Remodelling an antibody interface with a TNFR-Cys domain protein

The starting design was an antibody Fv, modelled with loops from both chains resting on the strands and loops of a TNFR-Cys domain-containing protein from Callorhinchus milii. All structures and effects on binding described here were computed, not measured.

Target sequence: MGLNPGFLLFFTWPLVDVMTVDDCQEHEYWAEGGNCVACKECGAGLELSQDCGFGTGGDGQCVRCGHNRYKETWGFGKCKRCLSCSLFNRLQKSNCTALSNSVCGDCLVG

Starting design: VH: QVQLQESGPGLVKPSQTLSLTCTVSAYSITGRPLWNWIRQHPGKGLEWIGYIFYDGRSNYNPSLKSRVTISRDTSKNQFSLKLSSVTAADTAVYYCARDDFELGIDSWGQGTTLTVSS VL: DIQMTQSPSSLSASVGDRVTITCRASQNIDDFLAWYQQKPGKVPKPLIYSASKLHSGVPSRFSGSGSGTDFTLTISSLQPEDVATYFCHQYRSYPSTFGAGTKLELK

This is the structural model for those sequences.
Amino acid sequence: MGLNPGFLLFFTWPLVDVMTVDDCQEHEYWAEGGNCVACKECGAGLELSQDCGFGTGGDGQCVRCGHNRYKETWGFGKCKRCLSCSLFNRLQKSNCTALSNSVCGDCLVG
Amino acid sequence: QVQLQESGPGLVKPSQTLSLTCTVSAYSITGRPLWNWIRQHPGKGLEWIGYIFYDGRSNYNPSLKSRVTISRDTSKNQFSLKLSSVTAADTAVYYCARDDFELGIDSWGQGTTLTVSS
Amino acid sequence: DIQMTQSPSSLSASVGDRVTITCRASQNIDDFLAWYQQKPGKVPKPLIYSASKLHSGVPSRFSGSGSGTDFTLTISSLQPEDVATYFCHQYRSYPSTFGAGTKLELK
């Protein structure tokens, strides 16, 4: 009466799936309960009050973009610094707002 | 000049759902401002209830989140508030308001009084 | 949540007086602070945005100052039509929050 090698393979214990902070994805943080939780998304003109992702950060609040910063779409990430058209020697066609970047026009003469 | 007008019942019984509508004229609610509901309790200050944004997404005061829904009807240029399971504590003047991001709230509706009474 | 502490809760002043109302935020709100005027039986009216900028049509006797956590609304020379309740409002972080109000009366 011999042991069946295929039978022994069927009865090996499964690996225990233990999540760690290193398992959290780009838009997840490691929560107090020991699991990865989705980072909060904020609307256009708003950003999360703290960094969040790859297991770091946490739950935060949506706050307004600071002055000279903008965010055009809903989603993750921080507000970006507004473009200065004068630094690129161009006319300004529209001002930067919390919701949209500056739009530059034609080059200044000279 | 943008104008906001609240409409809805003046009296609601406890445990019912309050339903208010804000009609907006001279500006599209699909524009980039935040479209807010704010209430003022008798003899007390103002409390932000929530907003709806141009993309249809909403944000609510955590103190009310389980009972509140803000929605919109873009074809009528209206946005609405539903507040469920009302109690006497929900008695207030309810305002809709436009928040132009840079200017803060730059336009308020006329306000509509809601009384919760048996 | 950011608590807004407004003082005084009420005050009386004479026509021509300089009036000062203060508002303190429990956390930094940069300059995302507005002031509103509400006359009895009326809706709030915007006065100040970005802590110090006047809304269109607001008389120049109104001014705002401050940043961070401490803010002031000043009426340089009180007029009879300035009798109202004044509210500050932080709109940096949601939920946005209001001060409890300052009721301004004539002596």

Binder residues carry H: for the heavy chain or L: for the light chain, and target residues have no prefix. Numbering is sequential along each chain.

Target R64 lay at the centre of the interface. It formed a salt bridge with H:D99, hydrogen-bonded with H:F101, L:Y91, L:R92 and L:Y94, and rested against L:F32. H:F101 also covered target G45, L46, A98 and L99, while L:Y94 made a backbone hydrogen bond with C62. Around them, H:R32 met target L99, H:F53 met G43 and A44, H:R57 met W74, and L:D31 and L:F32 met H67.

In step 1, L:S93→I left predicted binding unchanged. Serine in this CDR-L3 position had only grazed target Q61, C62 and V63. Isoleucine packed against Q61 and V63, but the closer fit brought no clear gain and was not kept.

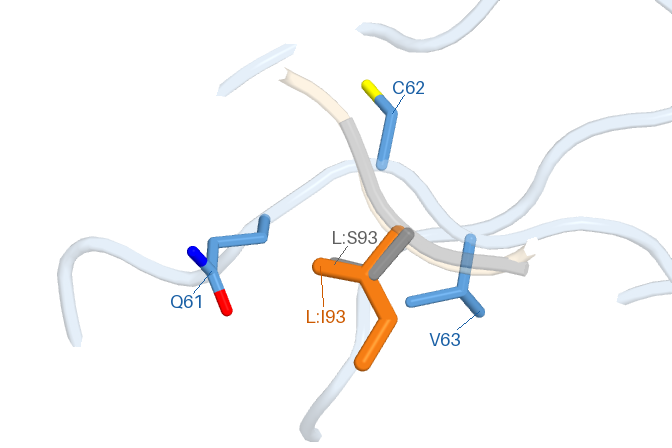
L:S93→I beside target Q61, C62 and V63, with the old side chain in gray, the new one in orange and target residues in blue. In every panel, a dashed line is a polar contact in that particular model; the description keeps to bonds found in a majority of the models.

Step 2, H:R32→K + L:S93→W, also made little difference to predicted affinity. Lysine lost the arginine's contact with target L99, while tryptophan reached S49 and V63. The effects may have cancelled, or both may have been small.

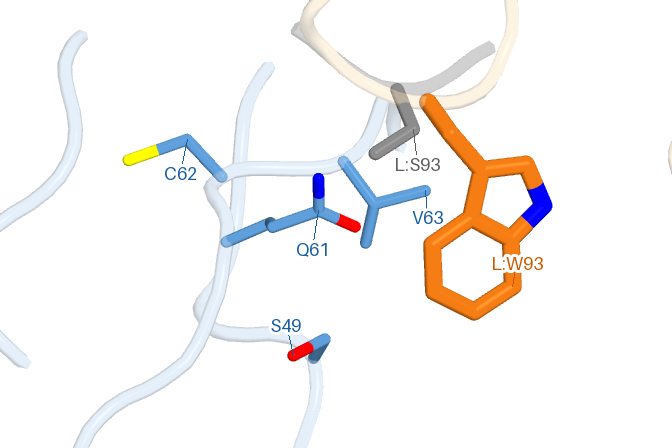
L:S93→W with target S49, Q61, C62 and V63.

In step 3, L:D31→G + L:Y91→R was computed to be about neutral. Glycine gave up the contacts with target H67, and arginine put a positive charge near R64, which lost its bonds to H:D99 and L:Y94. These changes look costly, so the contacts do not explain the result.

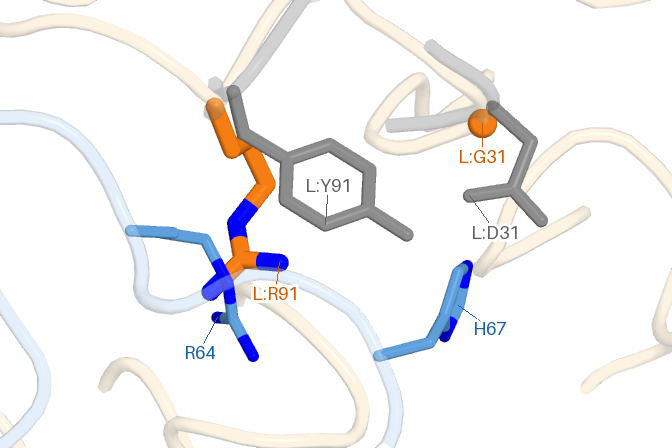
L:Y91→R and L:D31→G with target R64 and H67.

Step 4, L:R92→G, reduced predicted binding. The backbone hydrogen bond to target R64 survived, as it needs no side chain. Glycine may instead have cost the loop some rigidity or surface coverage.

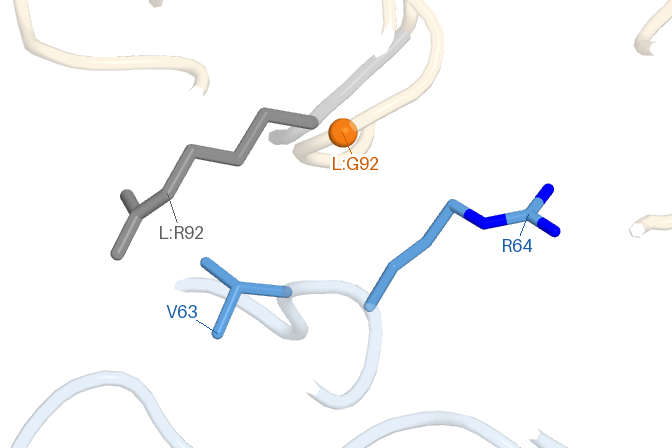
L:R92→G with target V63 and R64.

In step 5, H:D99→E + H:F101→Q gave a poorer predicted binder. Glutamate kept the salt bridge, and glutamine hydrogen-bonded to target R64 and still touched L99. However, the ring's packing against G45, L46, R64 and A98 disappeared. Losing this broad nonpolar contact in CDR-H3 is the likely cause, although the mutation was not tested alone.

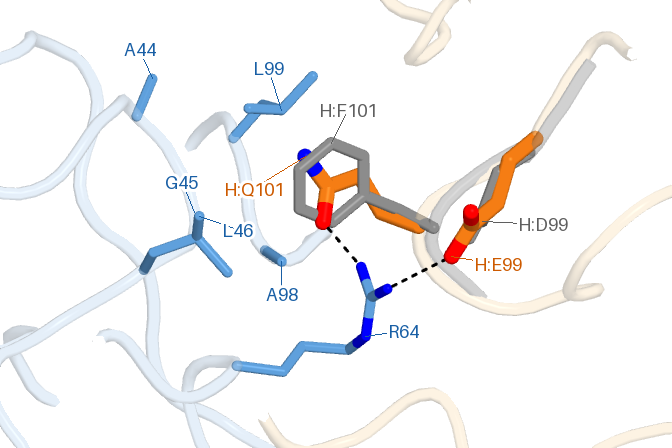
H:F101→Q and H:D99→E with target A44, G45, L46, R64, A98 and L99.

Step 6, H:R57→F in CDR-H2, was inferior by the score. Both side chains lay against target W74. Arginine can pair its positive charge with a tryptophan's electron-rich ring, which may have suited this site better than a contact between neutral rings.

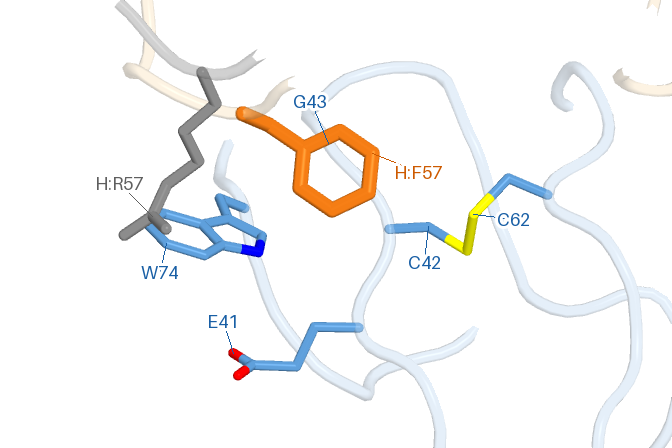
H:R57→F with target E41, C42, G43, C62 and W74.

With H:L34→E + H:R57→Y in step 7, predicted affinity decreased sharply. H:L34 had skimmed target R64 and H:R57 had rested on W74, but the mutant complex could not be modelled reliably, so neither mutation can be singled out. The starting design remained the best design so far.

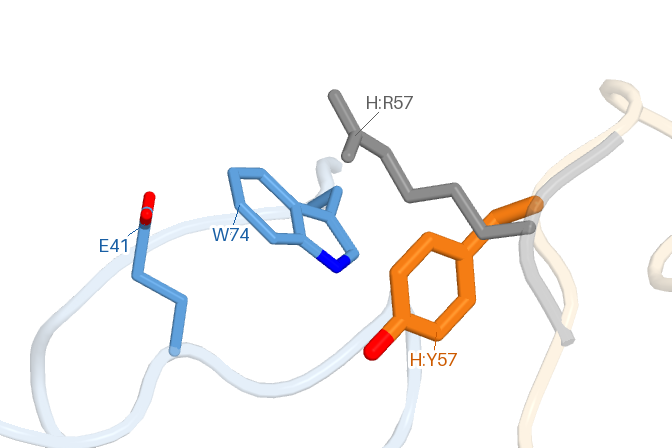
H:R57→Y with target E41 and W74.

In step 8, L:R92→Y improved predicted binding. Tyrosine preserved the backbone bond to target R64 and added packing against V63. Its flat ring probably gave the nonpolar valine a better partner than flexible, charged arginine had. This became the best design so far.

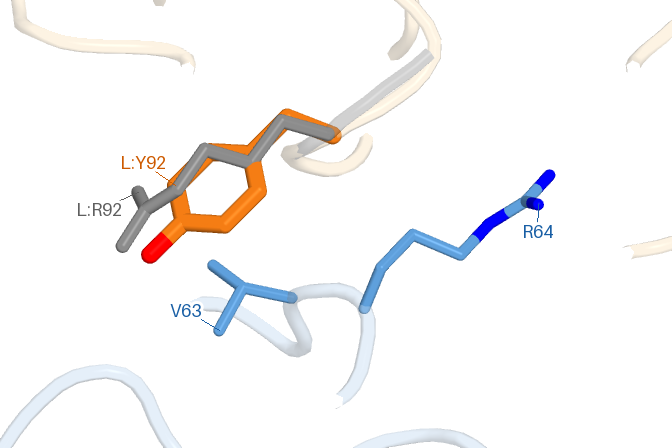
L:R92→Y with target V63 and R64.

Step 9, H:L34→F + L:Y91→G, left predicted binding about level with that design. Phenylalanine only brushed target A44 and L99, and glycine kept little contact with R64. R64 also lost its bonds to H:D99 and L:Y94, and H:R32 left L99. Meanwhile H:E102 formed a salt bridge with R64 and packed against T97, which may have compensated. The pair was not kept.

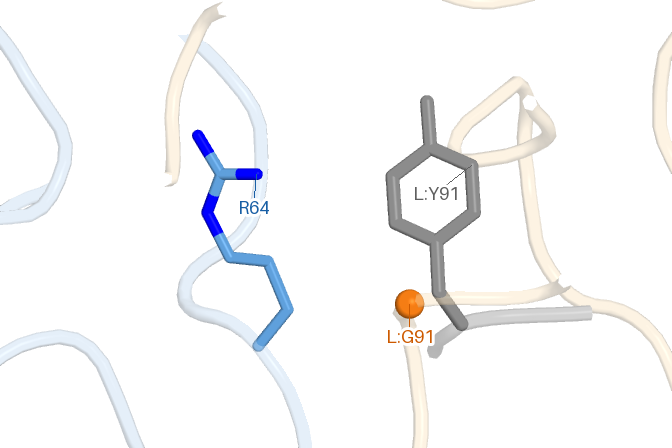
L:Y91→G with target R64.

In step 10, L:Y92→A was computed to be unfavorable. Alanine held the backbone bond to target R64 but no longer reached V63, supporting the idea that the ring's packing mattered.

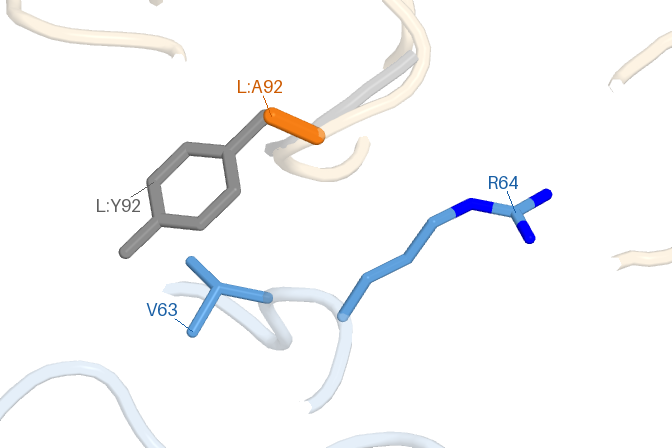
L:Y92→A with target V63 and R64.

Step 11, L:Y92→V + L:P95→L, produced a far poorer predicted binder. No trustworthy model of the complex emerged. The tyrosine that had covered target V63 was gone, as was a proline that scarcely met Q61. Proline here often shapes CDR-L3, so its removal may have disturbed the whole loop.

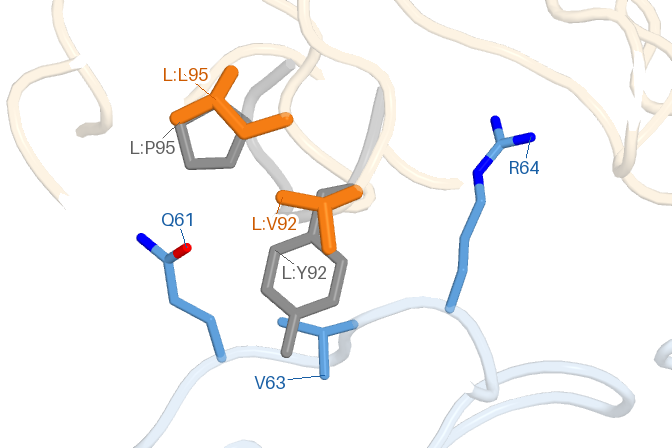
L:Y92→V and L:P95→L with target Q61, V63 and R64.

In step 12, L:Y92→M decreased predicted affinity. Again the backbone bond to target R64 remained and the V63 contact vanished, although H:E102 gained packing against T97. A flexible hydrophobic side chain apparently could not stand in for the ring.

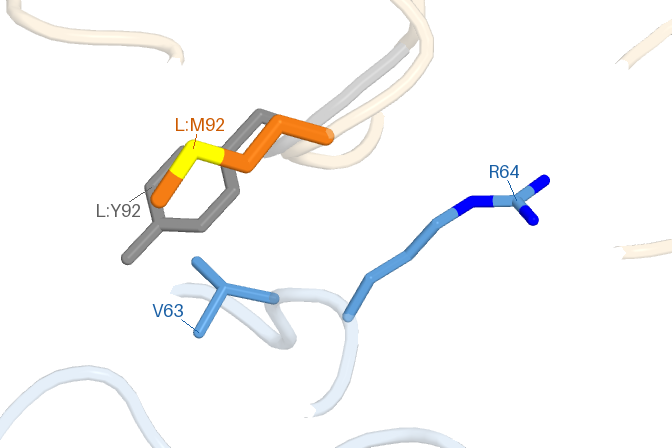
L:Y92→M with target V63 and R64.

Step 13, H:R32→D + L:D31→S, was inferior by the score. Aspartate still touched target L99, serine kept a hydrogen bond to H67 without the packing, and H:Y54 settled against A44. Since losing the H67 contacts had been tolerated in step 3, the charge reversal at H:32 is a plausible but unproven cause.

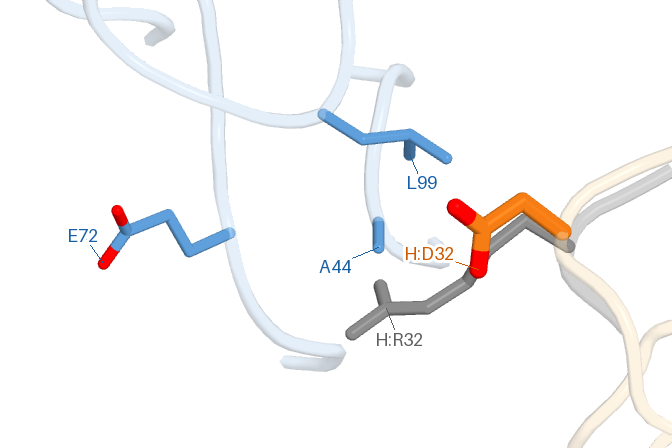
H:R32→D with target A44, E72 and L99.

In step 14, H:Y54→A + L:S93→A increased predicted affinity. The CDR-H2 tyrosine had made only glancing contact with target A44 and E72, and its replacement had no lasting contact. At L:93, the hydrogen bond that serine by then made to Q61 gave way to packing on the same residue, and elsewhere H:E102 gained contact with T97. Removing an underused ring or fitting a methyl group against Q61 could each have helped. Both mutations were carried forward.

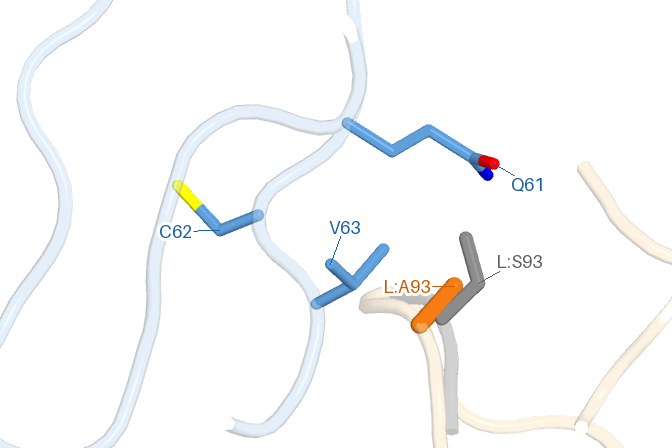
L:S93→A with target Q61, C62 and V63.

Step 15, H:D99→E, left predicted binding essentially unchanged and was not kept. The longer acid lost the salt bridge to target R64, L:Y91 stopped packing there, and H:E102 withdrew from T97 and A98. H:F101 gained contact with A44, which hardly explains why the losses cost so little.

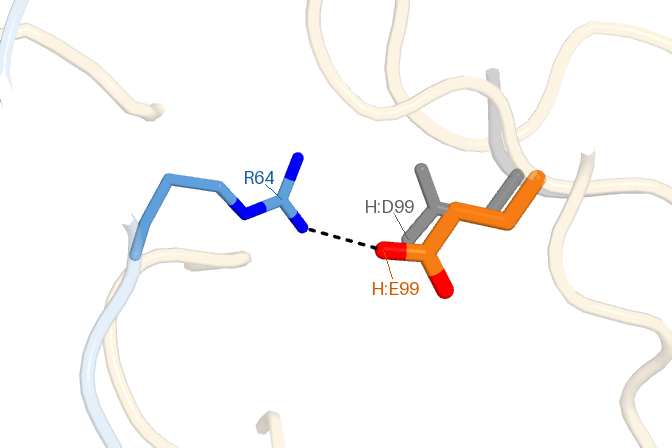
H:D99→E with target R64.

In step 16, H:D99→E + L:Y94→V was superior by the score and was kept. This time glutamate held the salt bridge to target R64. Valine gave up the tyrosine's contacts with L46 and R64, but retained the backbone bond to C62 and packed against that residue. H:F53 left A44 for G43, L46 and W74. Because glutamate alone had been neutral, the gain probably came from valine, by itself or together with glutamate. The smaller side chain may have made room for H:F53.

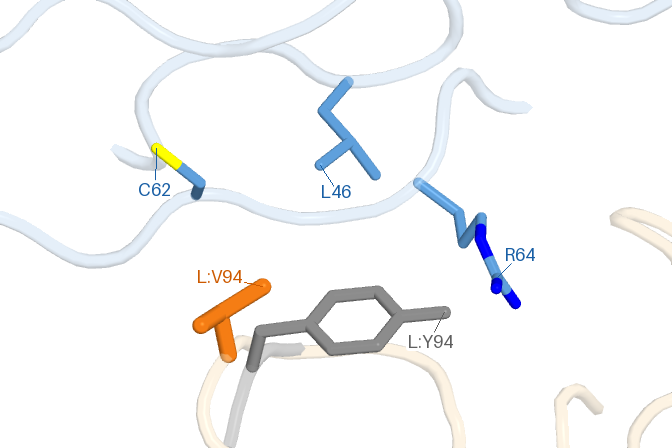
L:Y94→V with target L46, C62 and R64.

The best design overall carried H:Y54→A + H:D99→E + L:R92→Y + L:S93→A + L:Y94→V. It was a far better predicted binder than the starting design, and its interface was modelled with confidence.

Final design: VH: QVQLQESGPGLVKPSQTLSLTCTVSAYSITGRPLWNWIRQHPGKGLEWIGYIFADGRSNYNPSLKSRVTISRDTSKNQFSLKLSSVTAADTAVYYCAREDFELGIDSWGQGTTLTVSS VL: DIQMTQSPSSLSASVGDRVTITCRASQNIDDFLAWYQQKPGKVPKPLIYSASKLHSGVPSRFSGSGSGTDFTLTISSLQPEDVATYFCHQYYAVPSTFGAGTKLELK

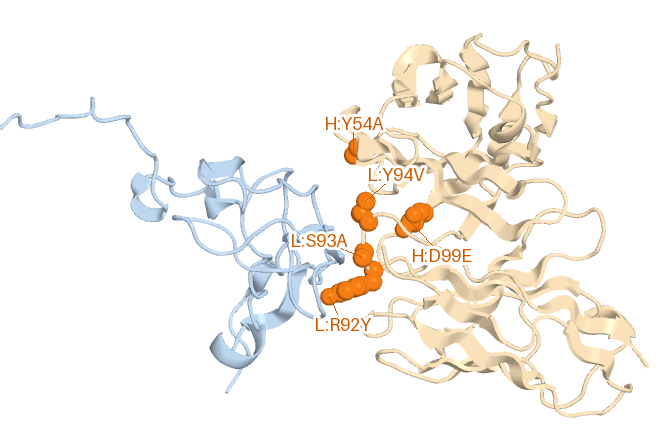
The final complex, with the target in pale blue, the binder in pale orange and side chains that differ from the start as orange spheres.

For this target, the predictions favor a CDR-L3 that makes backbone hydrogen bonds to target C62 and R64, with side chains sized to the surface beside them. The clearest preference is tyrosine at L:92, against V63. Alanine at L:93 and valine at L:94 also suited this stretch, and H:54 needed no large ring, though each was supported only as part of a pair.

Around that loop, the predictions favor phenylalanine at H:101 over target G45, A98 and L99, and arginine at H:57 against W74, alongside the packing of H:F53. An acid at H:99 paired with R64 in every improved design, although losing that salt bridge was sometimes tolerated. The changes to avoid are glycine, alanine or methionine at L:92 and an aromatic replacement for H:R57. On the weaker evidence of paired mutations, the predictions also disfavor glutamine at H:101, acids at H:32 or H:34, and loss of L:P95.